# Mutating a minibinder against a Flavobacteriaceae lipocalin-like protein

The target was a lipocalin-like domain-containing protein from Flavobacteriaceae, and the sequence here may cover just one domain. Its binding site spanned strands and loops, with aromatic side chains set among charged ones.

Target sequence: MTFILTSCQNEKKLNGTWISAYKFTDNDTIKDYIVGDLPFNELITFDNGNFNYKEFNYGYERNGKFELKGKNLVDFGNDYFVIAGNEYYESEMIDPLTKDSIVFKNYNQNRVYKRLVDSLKNRTPEIKFTGKKFIRNFRKWTDTIHFINDSVYISNSWKFGDSDHFMWEMVNHNGFDILFTENYAPFIIKKQIGNEIYVSIFGNKKEDYILKEIE

Starting minibinder, 71 residues: MSRDRRQKALIRNEGASQDEAVIADVLRAIVDEKKGKVTLIVEYNGEVKSVEIDEEDFEPSGNVDVEVDSF

Here is the predicted structure of the unmutated complex.
Amino acid sequence: MTFILTSCQNEKKLNGTWISAYKFTDNDTIKDYIVGDLPFNELITFDNGNFNYKEFNYGYERNGKFELKGKNLVDFGNDYFVIAGNEYYESEMIDPLTKDSIVFKNYNQNRVYKRLVDSLKNRTPEIKFTGKKFIRNFRKWTDTIHFINDSVYISNSWKFGDSDHFMWEMVNHNGFDILFTENYAPFIIKKQIGNEIYVSIFGNKKEDYILKEIE
Amino acid sequence: MSRDRRQKALIRNEGASQDEAVIADVLRAIVDEKKGKVTLIVEYNGEVKSVEIDEEDFEPSGNVDVEVDSF
């Protein structure tokens, strides 16, 4: 009886929407980040025994049921779950759950997802990016980002080989508005005031800044 | 999709303008939490190099923007 009540309380701590952040392997005191596709593009929502998984690259979405077994085993049952590309897992071990992070542990990889807290939800009017240019001032860097059509942007900073055209997608999910791009950490849209779009991103910690529209 | 989606680093020498920055592929990022430092192992023009940055400046969920003493 006590164990059953504890498991239900722990399972409710998974409730919410989580965004993929990074992957690493560790050697005691050193983390070695294994880099892959960028940007990270996965959303997982847990809701009282139900889950939703969404991936930017392929428009892939899956719904299913989950159960937290014991303290640390998230069991997706026969509902296949795509994490970090082509791998399908019936169940995942996690580190002790925190308010801010889920760390899935398969194949000697640590896959970190960060909670999108409810205060990041809003009733934001749909923001139009197509045809517009923005200045992104982040730390010591300034980028001009031009969303030339519904799926492609150009950045003055990011040009690789023959390519200066990169993909973007606006995702509206569970009350969150998220702008996924190929070059930048996903922008969690908070609000727009005039020509300024207030965003949050997840680096080592959550950071806030502004995308400022220009002509 | 066939676009190059590998993590990149935008690298400039300290004091250089942003227009002088170069772009390298990030192969690995090694975090030393005790020292608060990250060593980026990058590939630039076919050459593998390393740069050290403050952990605070490392952006694991996107491409990385760095200033270094010498590159």
């Amino acid at each position: 009886m006590t164990f059953i009540l504890t498991s239900c309380q722990n399972e409710k701590k998974l409730n919410g929407t989580w965004i993929s952040a990074y992957k690493f392997t560790d050697n005691d005191t050193i983390k070695d980040y294994i880099v892959g596709d960028l940007p990270f593009n996965e959303l997982i929502t847990f809701d009282n025994g139900n889950f939703n998984y969404k991936e930017f690259n392929y428009g892939y979405e899956r719904n299913g049921k989950f159960e937290l077994k014991g303290k640390n085993l998230v069991d997706f049952g026969n509902d296949y779950f795509v994490i970090a590309g082509n791998e399908y897992y019936e169940s995942e071990m996690i580190d002790p759950l925190t308010k801010d992070s889920i760390v899935f542990k398969n194949y000697n990889q640590n896959r970190v997802y960060k909670r999108l807290v409810d205060s990041l939800k809003n009733r934001t009017p749909e923001i139009k990016f197509t045809g517009k240019k923005f200045i992104r001032n982040f730390r010591k860097w300034t980028d001009t980002i031009h969303f030339i059509n519904d799926s492609v942007y150009i950045s003055n900073s990011w040009k690789f080989g023959d390519s200066d055209h990169f993909m973007w997608e606006m995702v509206n999910h569970n009350g969150f508005d998220i702008l996924f791009t190929e070059n930048y950490a996903p922008f969690i849209i908070k609000k727009q005031i005039g020509n300024e779009i207030y965003v949050s991103i997840f680096g080592n910690k959550k950071e806030d800044y502004i995308l400022k529209e220009i002509e | 999709m066939s676009r190059d989606r590998r993590q990149k680093a935008l690298i400039r020498n300290e004091g250089a303008s942003q227009d002088e920055a170069v772009i390298a592929d990030v192969l690995r990022a090694i975090v030393d939490e005790k020292k608060g430092k990250v060593t980026l192992i990058v590939e630039y023009n076919g050459e593998v190099k390393s740069v050290e940055i403050d952990e605070e400046d490392f952006e694991p969920s996107g491409n990385v923007d760095v200033e270094v003493d010498s590159f």

All structures and binding effects below came from computation, not measurement. Each variant was made from, and ranked against, the best design up to that point, called the template.

## R5N, K8F, F58Q and G62I

Given R5N, K8F, F58Q and G62I, the binder was predicted to bind far worse. In the template, R5 had hydrogen-bonded to the backbone of target L38, K8 had lain against target W158 and F160, and F58 against target Y33. G62 had only grazed the target, and isoleucine may have crowded that loop. No reliable bound structure emerged, and no mutation could be singled out.

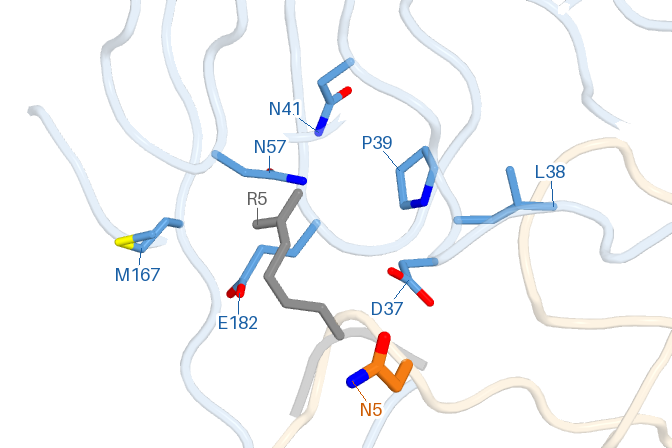
R5N near target D37, L38 and P39, with the old side chain gray, the new one orange and target residues blue. Here and below, any dashes link polar atoms that lie close in one sampled model; a bond that most other predictions lack is treated as absent in the text.

## F58R

The F58R variant's predicted grip was far looser than the template's, and its placement was uncertain. Loop residue F58 had rested on target Y33, so arginine probably made a poor substitute in that aromatic pairing.

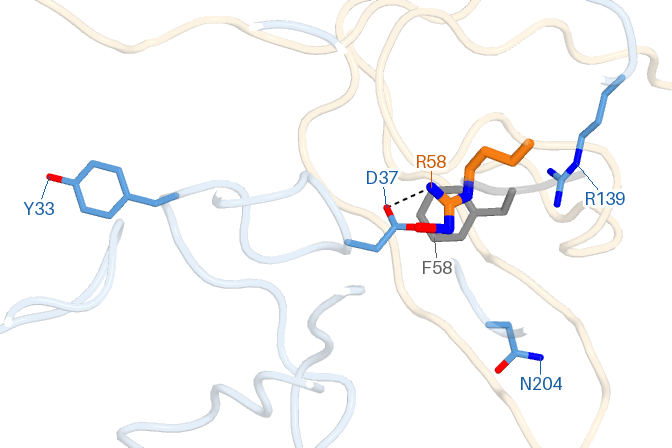
F58R with target Y33, D37, R139 and N204.

## I23R, I30Y, E56D and N63I

The binder with I23R, I30Y, E56D and N63I was predicted to underperform the template badly. Binder I23 had packed against target W158, K159 and F160, while N63 had hydrogen-bonded to target N183. Adding charge to a greasy contact and removing a hydrogen-bonding amide were both plausible costs, though the model was too uncertain to check. Binder I30 had made little contact, and E56 had bonded to target R139 through its backbone.

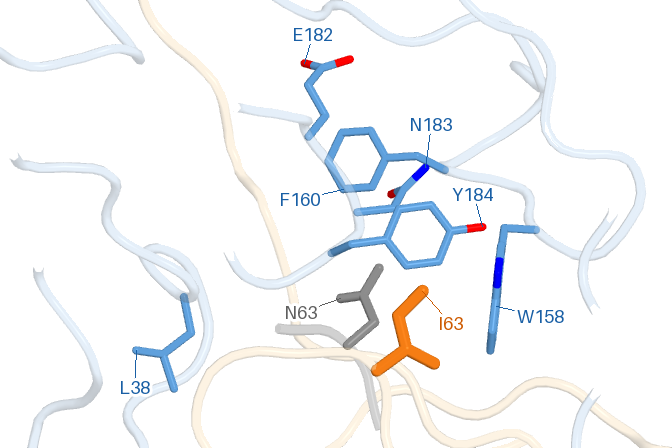
N63I with target W158, E182, N183 and Y184.

## Q18D and G62N

Variant Q18D/G62N was computed to be affinity-lowering, with no dependable binding mode. Binder Q18 had leaned on target W141 and hydrogen-bonded to target S157 and the T142 backbone, which a shorter aspartate might not reach. Replacing G62 may also have strained the binder's loop.

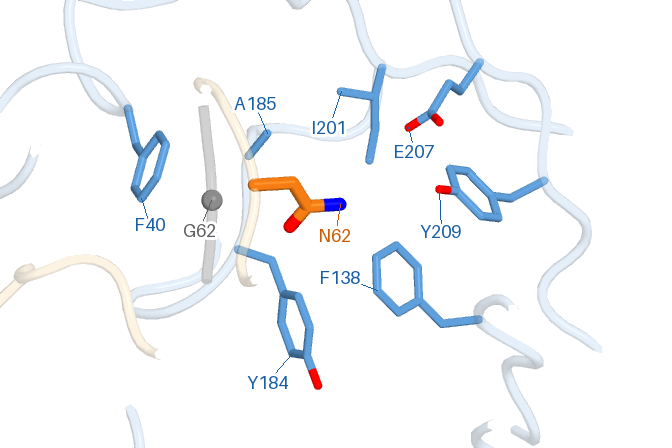
G62N with target F40, Y184 and A185.

## E55P and E59A

With E55P and E59A, the binder was expected to bind worse. Binder E55 had only brushed target N204, and E59 had sat near the like charge of target E207, so the old contacts did not explain the loss. The new ones were uncertain, although proline could have distorted the loop.

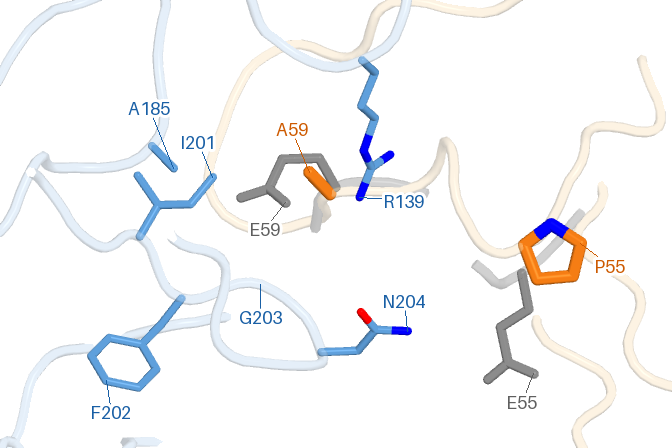
E59A and E55P with target R139, I201 and N204.

## R5S and N63D

The R5S/N63D variant's modelled grip was looser, and it could not be placed reliably. Serine probably lacked the reach that had let binder R5 lie against target D37. Aspartate kept the shape of binder N63 but lost its side-chain donor, plausibly weakening the hydrogen bonding to target N183.

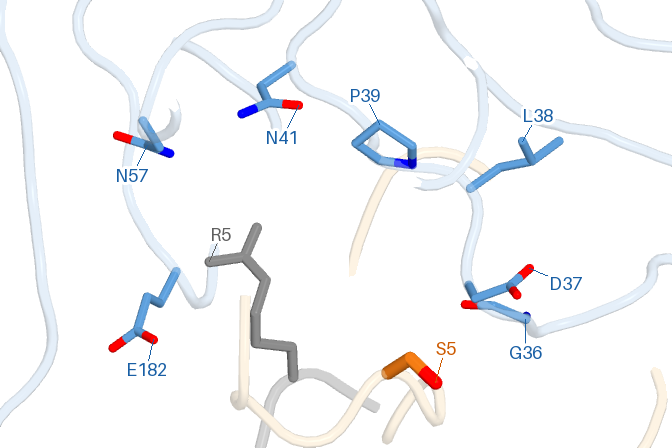
R5S with target D37, L38 and P39.

## I30L and D65M

The binder with I30L and D65M was predicted to outbind the template. On the binder's fifth strand, D65 had touched target W141, whereas M65 packed against both W141 and W158 and added a backbone hydrogen bond to W141. A flexible, nonpolar side chain likely suited those tryptophans better than a carboxylate. On the second strand, L30 settled against target D32, so either mutation could have contributed. Both were carried forward.

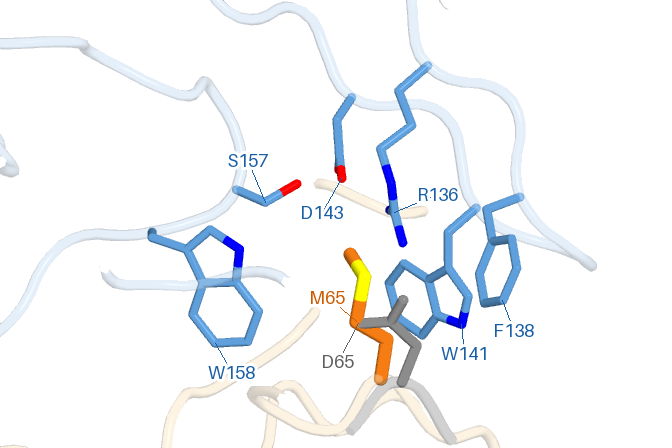
D65M with target F138, W141 and W158.

## V31A

Variant V31A was classed as strongly affinity-lowering in the prediction, with no trustworthy complex. Binder V31 had paired its backbone with target K31 and laid its side chain on target Y33. Alanine is smaller and favors strands less, so in this template it may have loosened the pairing between the two proteins' strands.

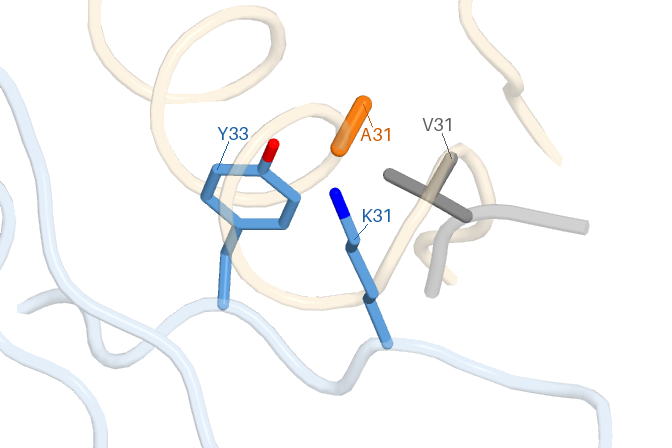
V31A laid onto the earlier design's pose, with target K31 and Y33.

## Q7S, Q18Y, V26D and M65H

Given Q7S, Q18Y, V26D and M65H, the binder was expected to bind far worse. Binder Q7 and V26 had both covered target V35, a task probably ill suited to a short serine and a charged aspartate. The other mutations replaced Q18's hydrogen-bonding amide and put a more polar ring where M65 had met target W141 and W158. The new geometry was unresolved, and the effects could not be separated.

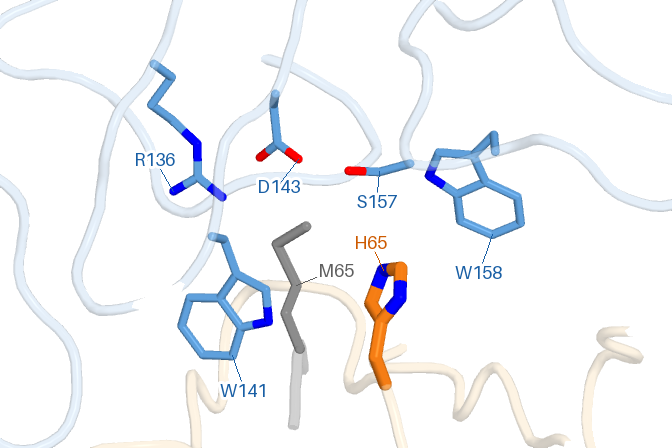
M65H with target W141, D143 and W158.

## S61N

The S61N variant's predicted grip was tighter than before. Binder S61 had hydrogen-bonded to the backbone of target F202. N61 instead nestled against target A21 and F40, bonded to the F40 backbone and paired its own backbone with target A185. The longer amide apparently fitted a spot offering both packing and backbone partners. This variant became the template.

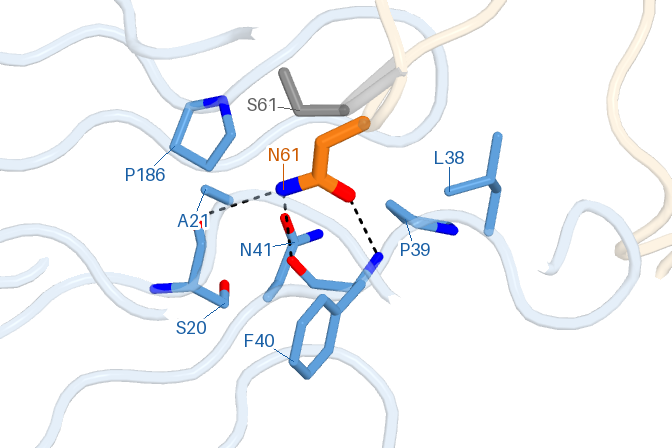
S61N with target A21, P39 and F40.

## V31A on the N61 template

The binder with V31A was again predicted to fall far short of its template, with no clear bound position. Here binder V31 had packed against both target K31 and Y33, and N61 evidently could not make up for trimming it.

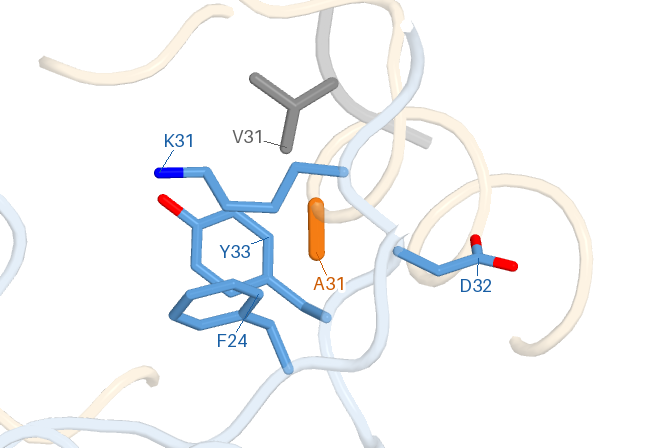
V31A laid onto the earlier design's pose, with target K31, D32 and Y33.

## E67W

Variant E67W came out as affinity-lowering in the model. Binder E67, on the fifth strand, had formed a salt bridge with target K140, while W67 merely lay against that lysine. Binder K8 also lost contact with target W158. Extra surface seemed a poor trade for complementary charge.

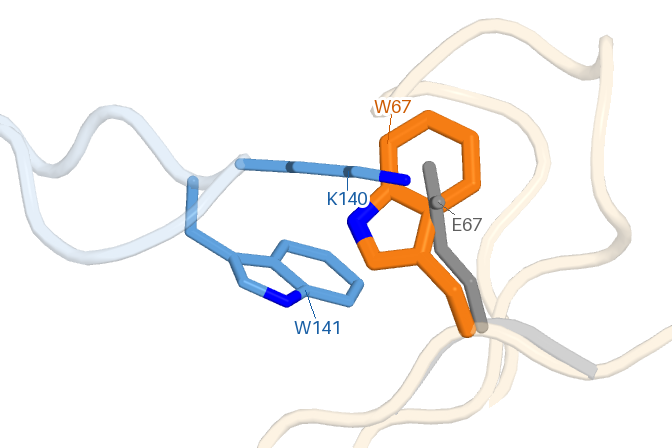
E67W with target K140 and W141.

## N61F

With N61F, the binder was predicted to bind worse. The ring contacted target S20, A21, P39, A185 and P186, but the hydrogen bonds to target F40 and A185 disappeared. Since asparagine beat both serine and phenylalanine, this position seemed to reward well-placed hydrogen bonds over bulk.

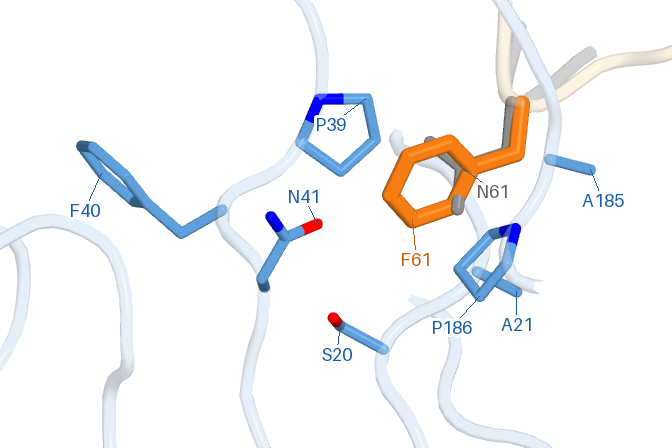
N61F with target A21, P39, F40, A185 and P186.

## R28M

The R28M variant's computed grip was tighter, and it became the template. Binder R28, on the second strand, gave up a salt bridge with target D32, and M28 only skimmed target D32 and V35. Those contacts did not explain the gain. Elsewhere, binder R5 picked up a hydrogen bond to the backbone of target E182, so the effect may have been indirect.

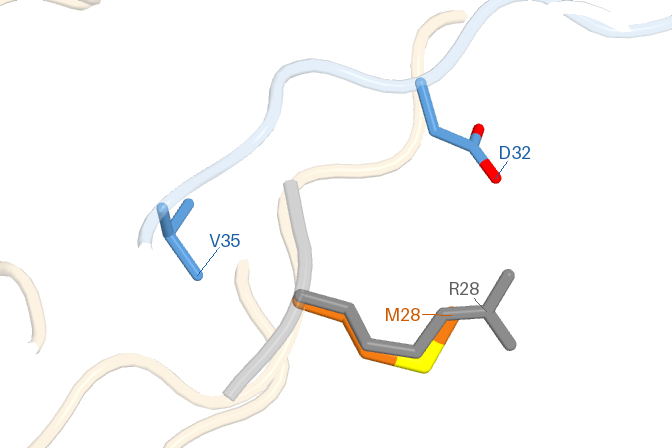
R28M with target D32 and V35.

## D25T

The binder with D25T roughly matched the template in predicted binding. Neither side chain at this second-strand position kept up a contact with the target, which probably explained the indifference. The template stayed as it was.

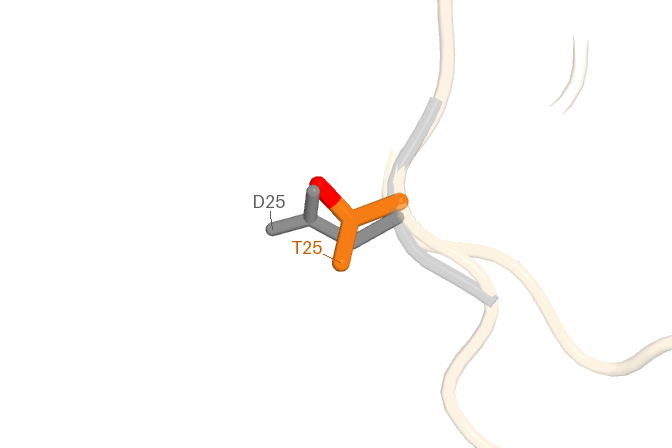
D25T, with no target residue close enough to be drawn.

## L10K, D25T, L30R and V31A

Variant L10K/D25T/L30R/V31A was predicted to be affinity-enhancing, and all four mutations were kept. On the binder's first strand, K10 preserved leucine's packing against target W141 and W158 and added a hydrogen bond to target S157. Lysine can do both, having a hydrocarbon stem and a polar tip. Binder R30 added a salt bridge to the existing contact with target D32 and reached target I30, while binder R5 gained a salt bridge with target D37.

Binder A31 lost contact with target Y33 but paired its backbone with target K31. V31A alone had been very costly in earlier templates, so its new surroundings, perhaps R30 next door, may have compensated. D25T alone had been about neutral, and the gain could not be assigned to any one mutation.

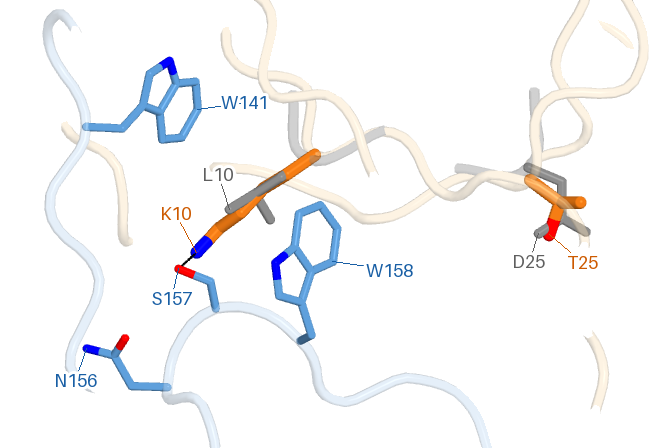
L10K and D25T with target W141, S157 and W158.

## K8L, R30P, D57M and E59L

Given K8L, R30P, D57M and E59L, the binder was expected to bind far worse. Binder L8 still met target W158 and F160, M57 added packing against target R139, and L59 moved from target F138 to A185 and I201. However, P30 lost the salt bridge to target D32, and binder R5 lost its salt bridge to target D37 and its backbone bond to target L38. Proline disrupts strands, which made R30P the likeliest cause, though it was never tested alone.

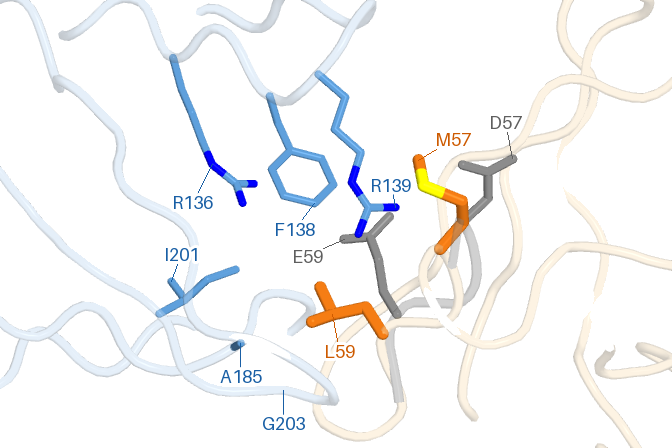
E59L and D57M with target F138, R139, A185 and I201.

## The best design and what the target wants

The best design carried L10K, D25T, R28M, I30R, V31A, S61N and D65M relative to the start. It was predicted to bind far better, with a confidently modelled interface.

Final sequence: MSRDRRQKAKIRNEGASQDEAVIATVLMARADEKKGKVTLIVEYNGEVKSVEIDEEDFEPNGNVMVEVDSF

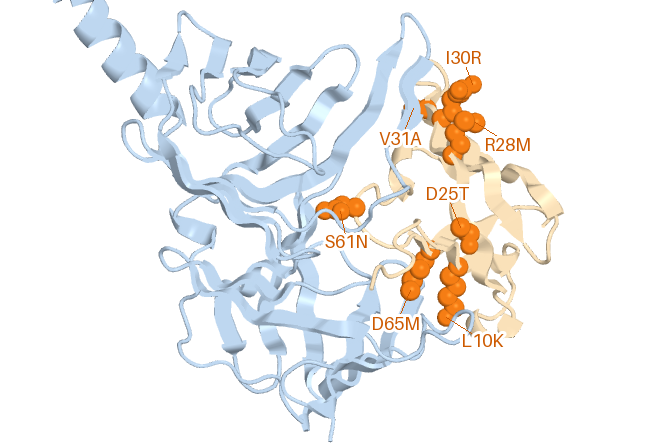
The whole final complex, with the target pale blue, the binder pale orange and side chains that differ from the start as orange spheres.

The predictions favored covering target W141, W158 and F160 with hydrocarbon, supplied by binder M65, I23 and the stems of K8 and K10. They also favored a binder strand paired through positions 29 and 31 with target Y33 and K31, supported by aromatic F58 on target Y33 and nonpolar V26 on target V35.

The preferred polar contacts were specific: asparagine at binder position 61 for the backbone of target F40, and glutamate at 67 for target K140. Binder R5, Q18, R30 and N63 also appeared useful, although that evidence came only from combined mutations. Salt bridges did not always pay, since methionine beat arginine at binder position 28.

On the binder, the predictions argued against arginine at 58, large aromatics at 61 or 67, alanine at 31 without accompanying changes and, less certainly, proline in the pairing strand or larger residues in place of G62.